Nanobody substitutions at the surface of methylmalonyl-CoA epimerase

The target is a methylmalonyl-CoA epimerase from Actinomycetota, an enzyme that interconverts the two epimers of methylmalonyl-CoA.

Target sequence: MNIRRVNHLGIVVHDLDKAMRSFTDNLGLELDHIERYGDELDIAFLPCGETLVELIKPLTDRGFNAHYLRQQGPGIQHVAFEVDDLEAALEELAARGVEPMGDAPMPGAGGTRIAFLDPKAFGGILVELCEQIS

Starting nanobody: QVQLVESGGGLVQAGGTLKLSCAASGSVSSIFYSAWYRQAPGKQRELVASIYWDDKKEYADSVKGRFTISKDNAENTLYLRMNSLKPEDTAVYYCKAEVSNLLRSYDYWGQGTQVTVSS

Backbone model:
Amino acid sequence: MNIRRVNHLGIVVHDLDKAMRSFTDNLGLELDHIERYGDELDIAFLPCGETLVELIKPLTDRGFNAHYLRQQGPGIQHVAFEVDDLEAALEELAARGVEPMGDAPMPGAGGTRIAFLDPKAFGGILVELCEQIS
Amino acid sequence: QVQLVESGGGLVQAGGTLKLSCAASGSVSSIFYSAWYRQAPGKQRELVASIYWDDKKEYADSVKGRFTISKDNAENTLYLRMNSLKPEDTAVYYCKAEVSNLLRSYDYWGQGTQVTVSS
């Protein structure tokens, strides 16, 4: 497979407005936009070079991000690597015994297709592969 | 879609043991969180035990050391082994599965199985 870049860091937070102001006011990052993903998440996209800082606020007490925030607190939850061909990458990983976590591929935020990988293959680190559709 | 069917409930004497099963069917590969809940008459439904995709387990304080949650991925079945049962464990026990594409989640519930612990 060909890894193009680190596409984003997924950072789960309690308060999206406060977190956005922290990065914009203190680091000078600019907000690109906020995307509401279904009824579950608000996601703020802050570009930094070739990589996005994605601030993720769960809107309910359900789902993977809400469970993470409750158990671990705010922080960098996952890193996403951009690939050219997500299905080919997943086949190559399966041959190495690395399986996706949950359904894959699936629609991602920001016009992507994504797959999360079993963190056991990465020492407990949650890794995403993403393919930019547009 | 996920369908959940509980079994293994019944009448047992205090101090006894029961093993509950929850068979899952449908899109089971996307389940990241499974749990047992219970509801006694006149009370709110409460979490009993849960298990995550990475096998992390959590228990209510009232059942720690007596109950064990486990899963069998080959059979797509969630278990609750209940030891040292007490009359206050009497309730309808419900299986819950949360299915996620990470960005969205859906809750599925079984219909429940009655556990009655006699003194």

The site includes target residues Y37 to L41, the loop and helix from R62 to Q71, and a stretch from M101 to P119, offering aromatic, aliphatic and charged groups to the nanobody's three binding loops (CDRs). Both chains are numbered sequentially, with no antibody scheme. All structures and effects on binding are computed, and experiment might contradict them. Every substitution is made in the nanobody, and each design is compared with the current lead, initially the starting sequence.

S105T/Y106R is predicted to be tolerated, with no advantage, and is not kept. Like serine, threonine at this CDR3 position hydrogen-bonds to target E40, and it adds contact with target G63. Nanobody Y106 has no steady partner, and arginine only grazes target R62. Retaining the hydroxyl at 105 plausibly explains why little changes.

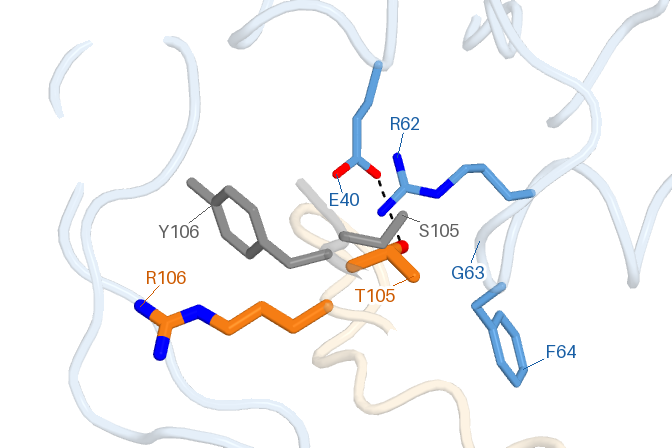
S105T/Y106R near target E40, R62 and G63, with old side chains in gray, new ones in orange and target residues in blue. Only one of the repeated predictions is pictured each time, with dashes for its possible hydrogen bonds; a bond that most other predictions lack is treated as absent in the text.

L103G/Y106R gives a predicted loss. Nanobody L103 lies against target Y37, L41, G108 and I114, a hydrophobic contact that glycine cannot reproduce. Y106R was tolerated before, which casts suspicion on L103G, but the complex cannot be modelled reliably enough to confirm a cause.

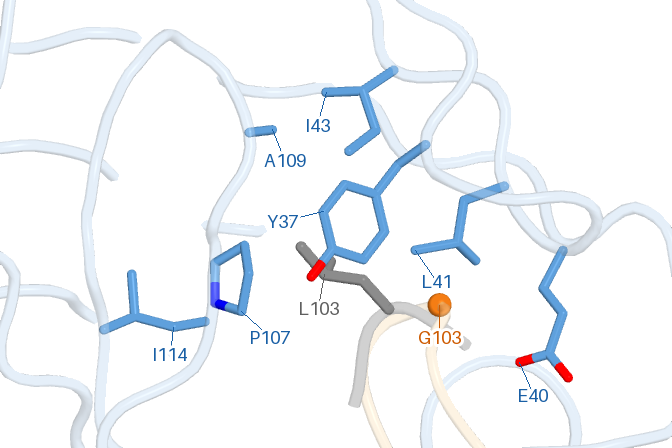
L103G with target Y37, L41 and I114.

A large predicted loss follows E98W/S105W. In the current lead, nanobody E98 hydrogen-bonds to target H67 and the G63 backbone, and S105 to target E40 and R62. Two bulky indoles may disrupt this polar network, although no dependable binding arrangement emerges to show how.

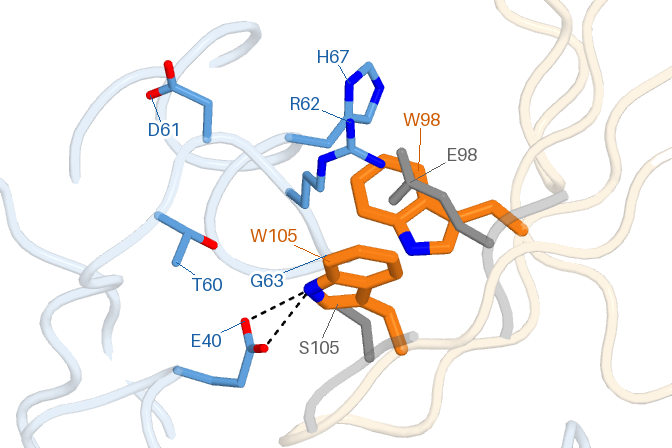
E98W/S105W with target E40, R62, G63 and H67.

S29R is predicted to be neutral and is not retained. This CDR1 position seems peripheral, since serine only brushes target G102 and arginine only brushes target E99, without forming a salt bridge.

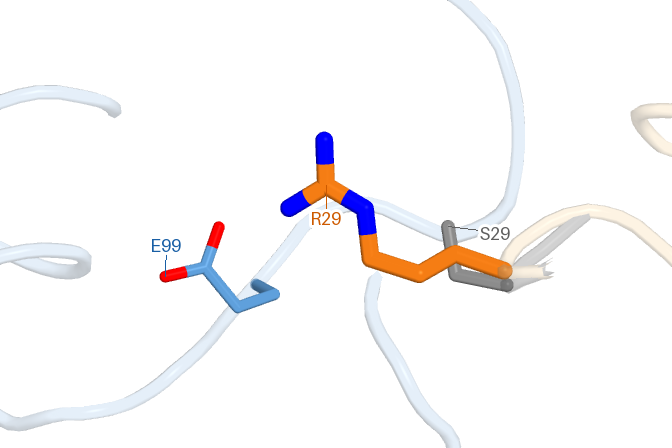
S29R near target E99, with the old binder superimposed on the new pose.

I31F/K56I/L102G/L103G produces a predicted gain and becomes the current lead. The CDR3 leucines give up their hydrophobic contacts, including those of L102 with target F64 and F116, and the nanobody settles differently. Its G103 now makes a backbone-to-backbone hydrogen bond with target D39, as does its S30 with target G102. In CDR2, I56 rests against target H67 and Q71, closer than the lysine did, and D54 bonds to target H67. Position 31 has no steady contact before or after. The glycines may allow a loop shape suited to backbone pairing, but no single substitution can be credited.

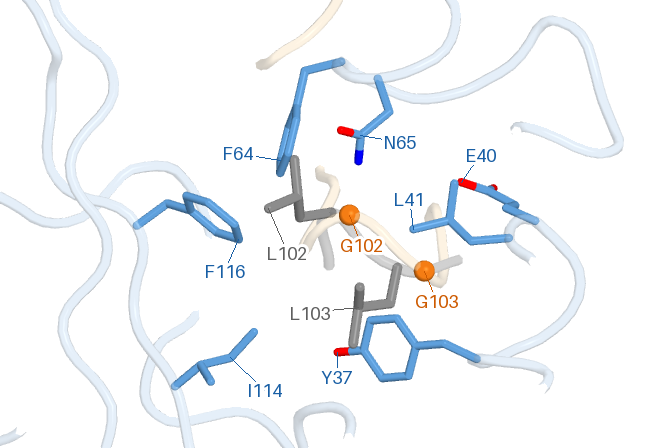
L102G/L103G with target Y37, L41, F64, I114 and F116.

S100D is predicted to be damaging. Aspartate keeps the serine's contact with target F64 and adds a hydrogen bond to its backbone, but brings negative charge near target E40. Nanobody N101 also loses its bond to target Y37, and nanobody G103 its bond to target D39. These disturbances may outweigh the new bond in this background.

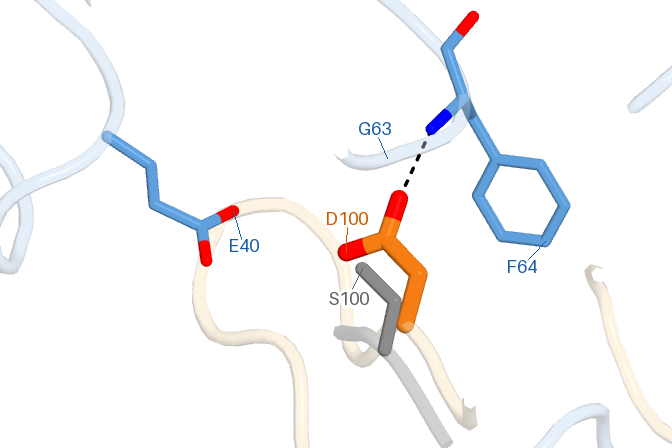
S100D with target E40, G63 and F64.

Restoring one leucine with G103L brings a predicted loss. The side chain meets target Y37, M106, G108 and I114, but the backbone bond to target D39 disappears, as do the bonds from nanobody S30, N101 and S105 to target G102, Y37 and E40, respectively. With glycine at nanobody position 102, this polar arrangement appears to be worth more than the added hydrophobic contact.

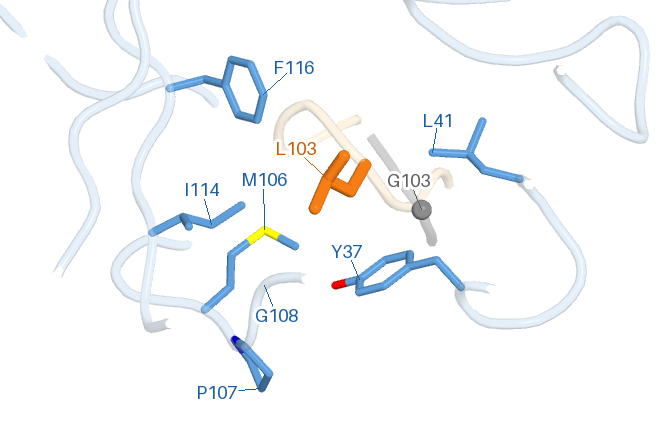
G103L with target Y37, M106, G108 and I114.

For K57T/S100D/G103L/S105T, the result is a predicted loss. Nanobody position 57 stays clear of the target, while D100 again bonds to the target F64 backbone. Leucine at 103 exchanges the bond to target D39 for contact with target Y37 and G108, and T105 lacks the serine's bonds to target E40. The result agrees with those for S100D and G103L alone.

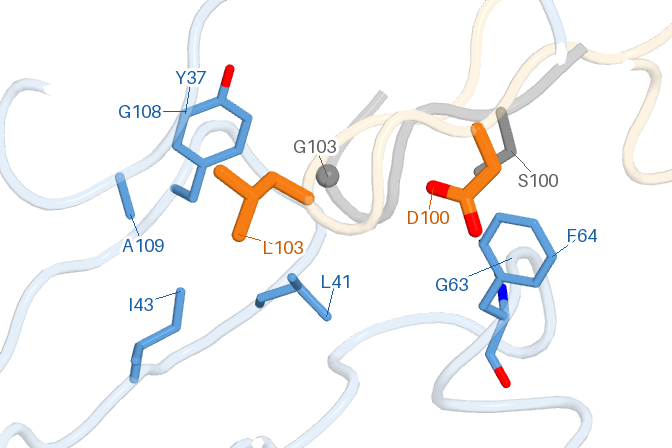
S100D/G103L with target Y37, G63, F64 and G108.

W53Y is predicted to be advantageous and is carried forward. Tryptophan at this CDR2 position contacts target M101 and P119; tyrosine keeps both and also reaches target F64 and H67. The smaller ring probably fits better between these hydrophobic and aromatic groups.

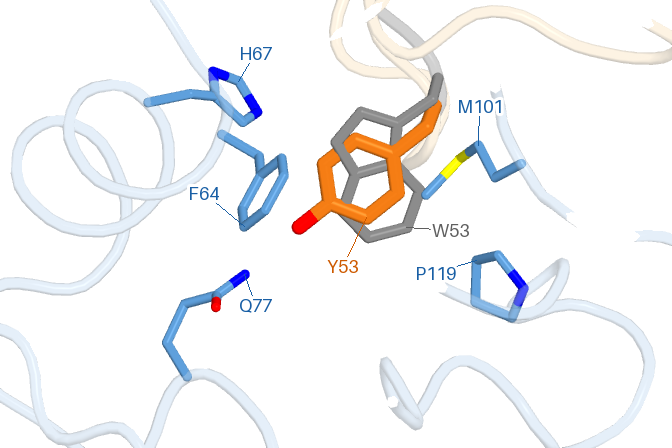
W53Y with target F64, H67, M101 and P119.

S29N/G103N incurs a large predicted loss. Position 29 loses only glancing contacts. Nanobody G103, by now paired with the backbones of target D39 and E40, gives way to an asparagine that lies against target Y37 and L41, and nanobody S105 loses a bond to target E40. The resemblance to G103L points to position 103, although the substitutions are not separated.

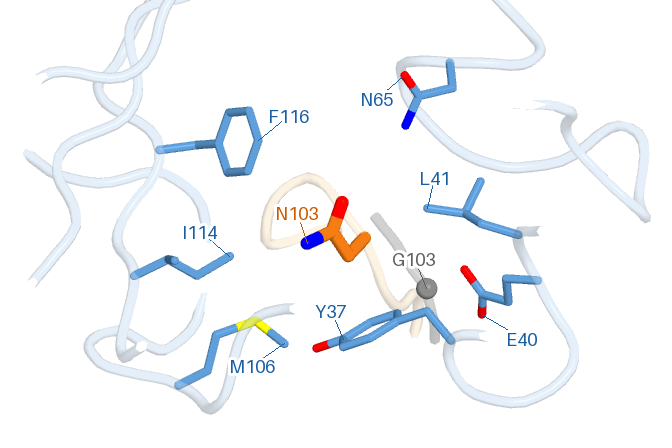
G103N with target Y37, E40 and L41.

With S34M/V99T there is a predicted gain, and both substitutions enter the current lead. Neither serine nor methionine at 34 contacts the target steadily, and threonine at 99 touches target G102 just as valine did. The new hydrogen bonds lie in CDR1, from S27 to target D103 and from S30 to target D118. An indirect effect on loop positioning is possible, but the contacts at the substituted positions do not explain the gain.

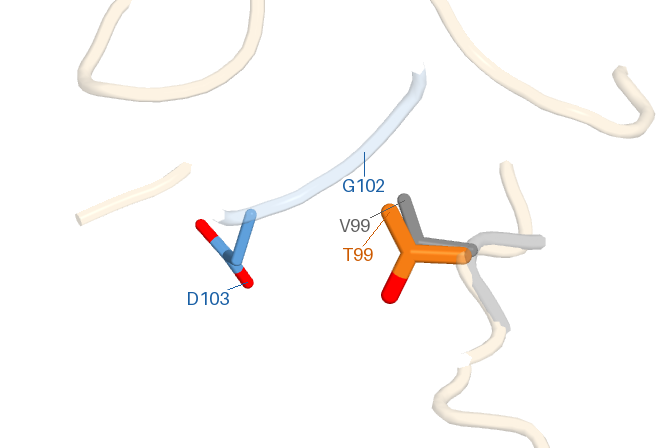
V99T with target G102 and D103.

V28Y/S29M/F32H/D107W is predicted to be severely damaging. In CDR1, Y28 moves from the valine's partners, target G102 and D103, to target E99 and P100, while M29 has no steady contact. H32 keeps target F64 but trades G63 and H67 for M101 and F116. In CDR3, W107 cannot replace the aspartate's salt bridge to target R62, and the bridge from nanobody E98 goes too. Either the CDR1 rearrangement or the lost charge pairing could be responsible.

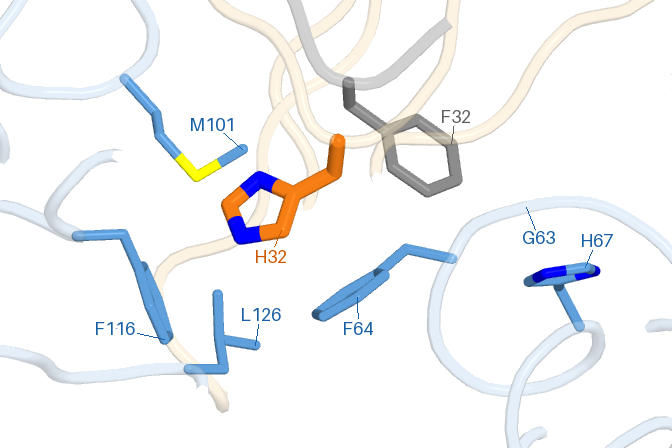
F32H with target G63, F64, H67, M101 and F116.

Y53W/T99V/G102L/G103L, which restores four starting residues, gives a large predicted loss. The nanobody leucines regain hydrophobic partners, L102 meeting target F64 and F116 and L103 meeting target Y37 and I114. However, the backbone pairing with target D39 and E40 is gone, W53 no longer reaches target H67, and nanobody S27 and V28 release target G102 and D103. V99 keeps the threonine's contact. Extra hydrophobic contact in CDR3 apparently cannot offset these losses.

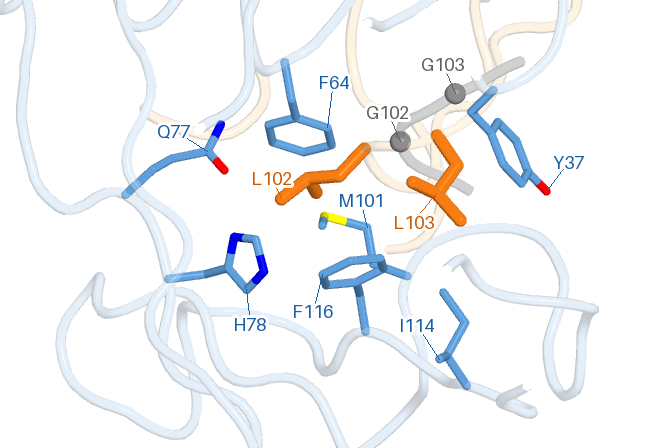
G102L/G103L with target Y37, F64, I114 and F116.

S100D, now made in a lead carrying Y53, M34 and T99, is predicted to be tolerated, without a gain, and is not kept. Aspartate again bonds to the target F64 backbone and approaches target E40. Nanobody N101 loses its bonds to target Y37 and P107, but bonds to the target D103 backbone, while nanobody R104 engages target Y37. These replacements may explain why the substitution costs less here than earlier.

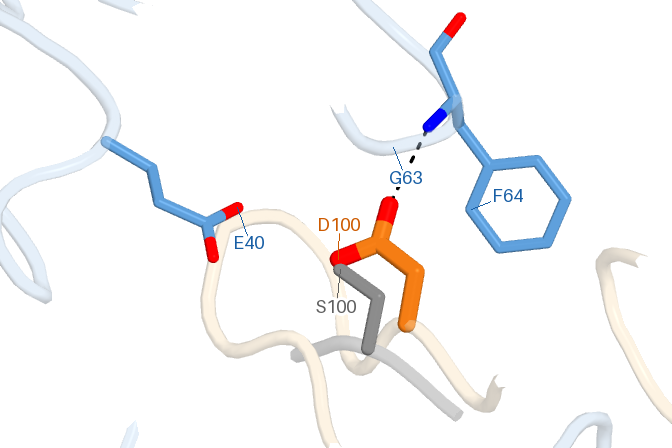
S100D with target E40, G63 and F64.

A large predicted loss accompanies D54E/S100N. The longer glutamate gives up the aspartate's hydrogen bond to target H67 and only skims target K120. Asparagine at 100 leaves target F64 for target D103 and M106. The nanobody is repositioned, and S27 and V28 lose their hold on target G102 and D103, so even chemically modest changes seem able to unsettle this interface.

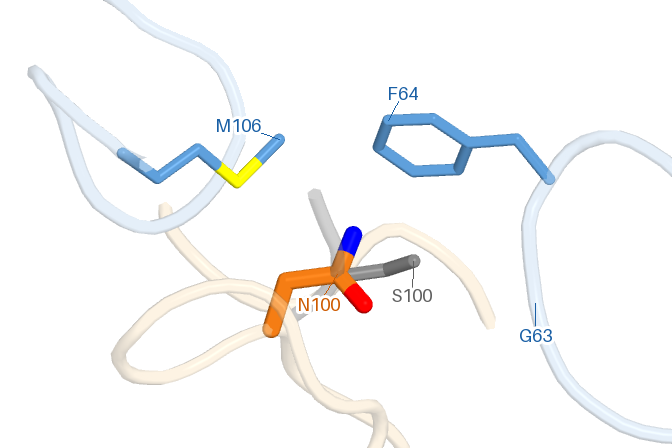
S100N with target G63, F64 and M106.

F32I/Y52H/D54E/R104K is also predicted to be severely damaging. Nanobody positions 32, 52 and 54 all lose target H67: I32 retains only target G63 and F64, H52 bonds to target Q71, and E54 to target Q72. Position 104 remains marginal. Although nanobody Y33 picks up target H67, the binding orientation changes and the S27 and V28 contacts are lost, suggesting that the original grouping around this histidine helps position the nanobody.

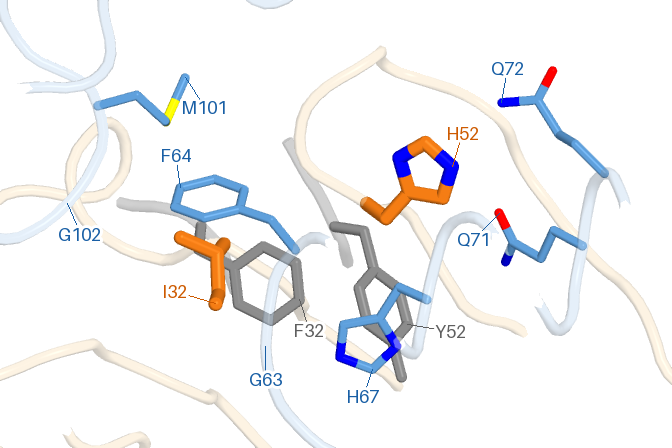
F32I/Y52H with target F64, H67 and Q71.

G102I/R104N/Y106W/D107Q leads to a large predicted loss. Nanobody I102 contacts target Y37, N104 stays marginal, and W106 adds target D103 to the tyrosine's contact with target M106. Neutral Q107 loses the salt bridge to target R62, and nanobody F32 moves off target G63 and H67. Lost charge pairing and added loop bulk are both plausible causes.

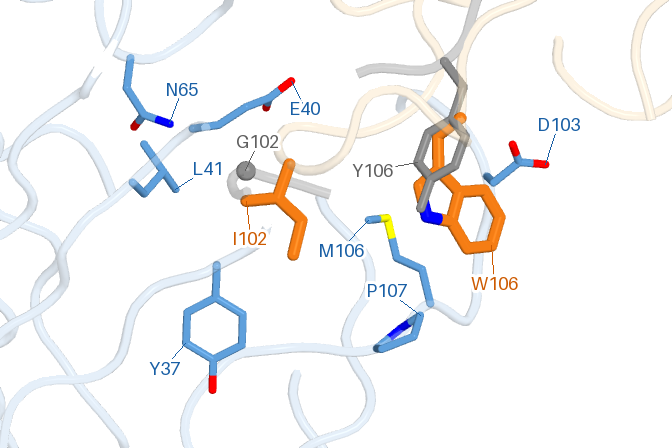
G102I/Y106W with target Y37, D103 and M106.

D55G leaves predicted binding essentially unchanged and is not adopted. This CDR2 aspartate only grazes target K120 and glycine makes no steady contact, so little appears to be at stake.

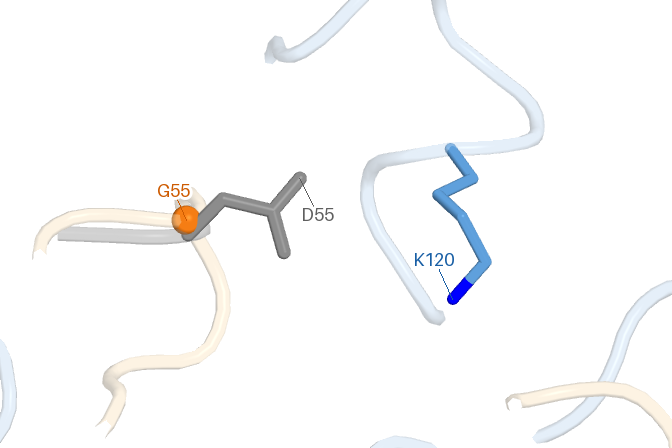
D55G near target K120.

The best design overall carries I31F/S34M/W53Y/K56I/V99T/L102G/L103G. It shows a large predicted gain over the starting nanobody, and its interface is modelled with confidence.

Final nanobody: QVQLVESGGGLVQAGGTLKLSCAASGSVSSFFYMAWYRQAPGKQRELVASIYYDDIKEYADSVKGRFTISKDNAENTLYLRMNSLKPEDTAVYYCKAETSNGGRSYDYWGQGTQVTVSS

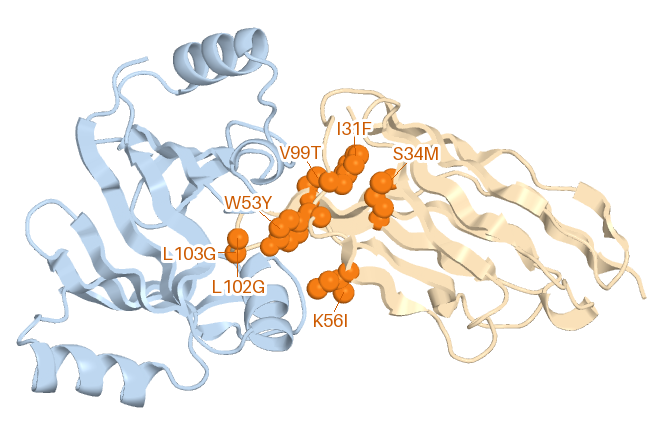
The final complex, with the target in pale blue, the nanobody in pale orange and side chains that differ from the start as orange spheres.

The predictions favor a binder that surrounds target F64 and H67 with aromatic groups, supplied by F32, Y52 and Y53, and supports them with a short hydrogen-bonding D54 and a hydrophobic I56. Tyrosine is preferred to tryptophan at 53, beside target M101 and P119. Nanobody S27, V28 and S30 hold target G102, D103 and D118 through small polar and aliphatic groups. In CDR3, the favored arrangement has glycines at both 102 and 103, the latter pairing with the target D39 and E40 backbone, together with N101 bonding to target Y37, a hydroxyl at 105 for target E40, and acidic residues at 98 and 107 for target R62. Positions 29 and 55 appear permissive. The predictions argue against side chains at 103 once 102 is glycine, and aspartate at 100 is at best neutral. Designs that lengthen D54, replace F32 or remove the charge at 107 all fare poorly, though these changes are seen only in combination with others.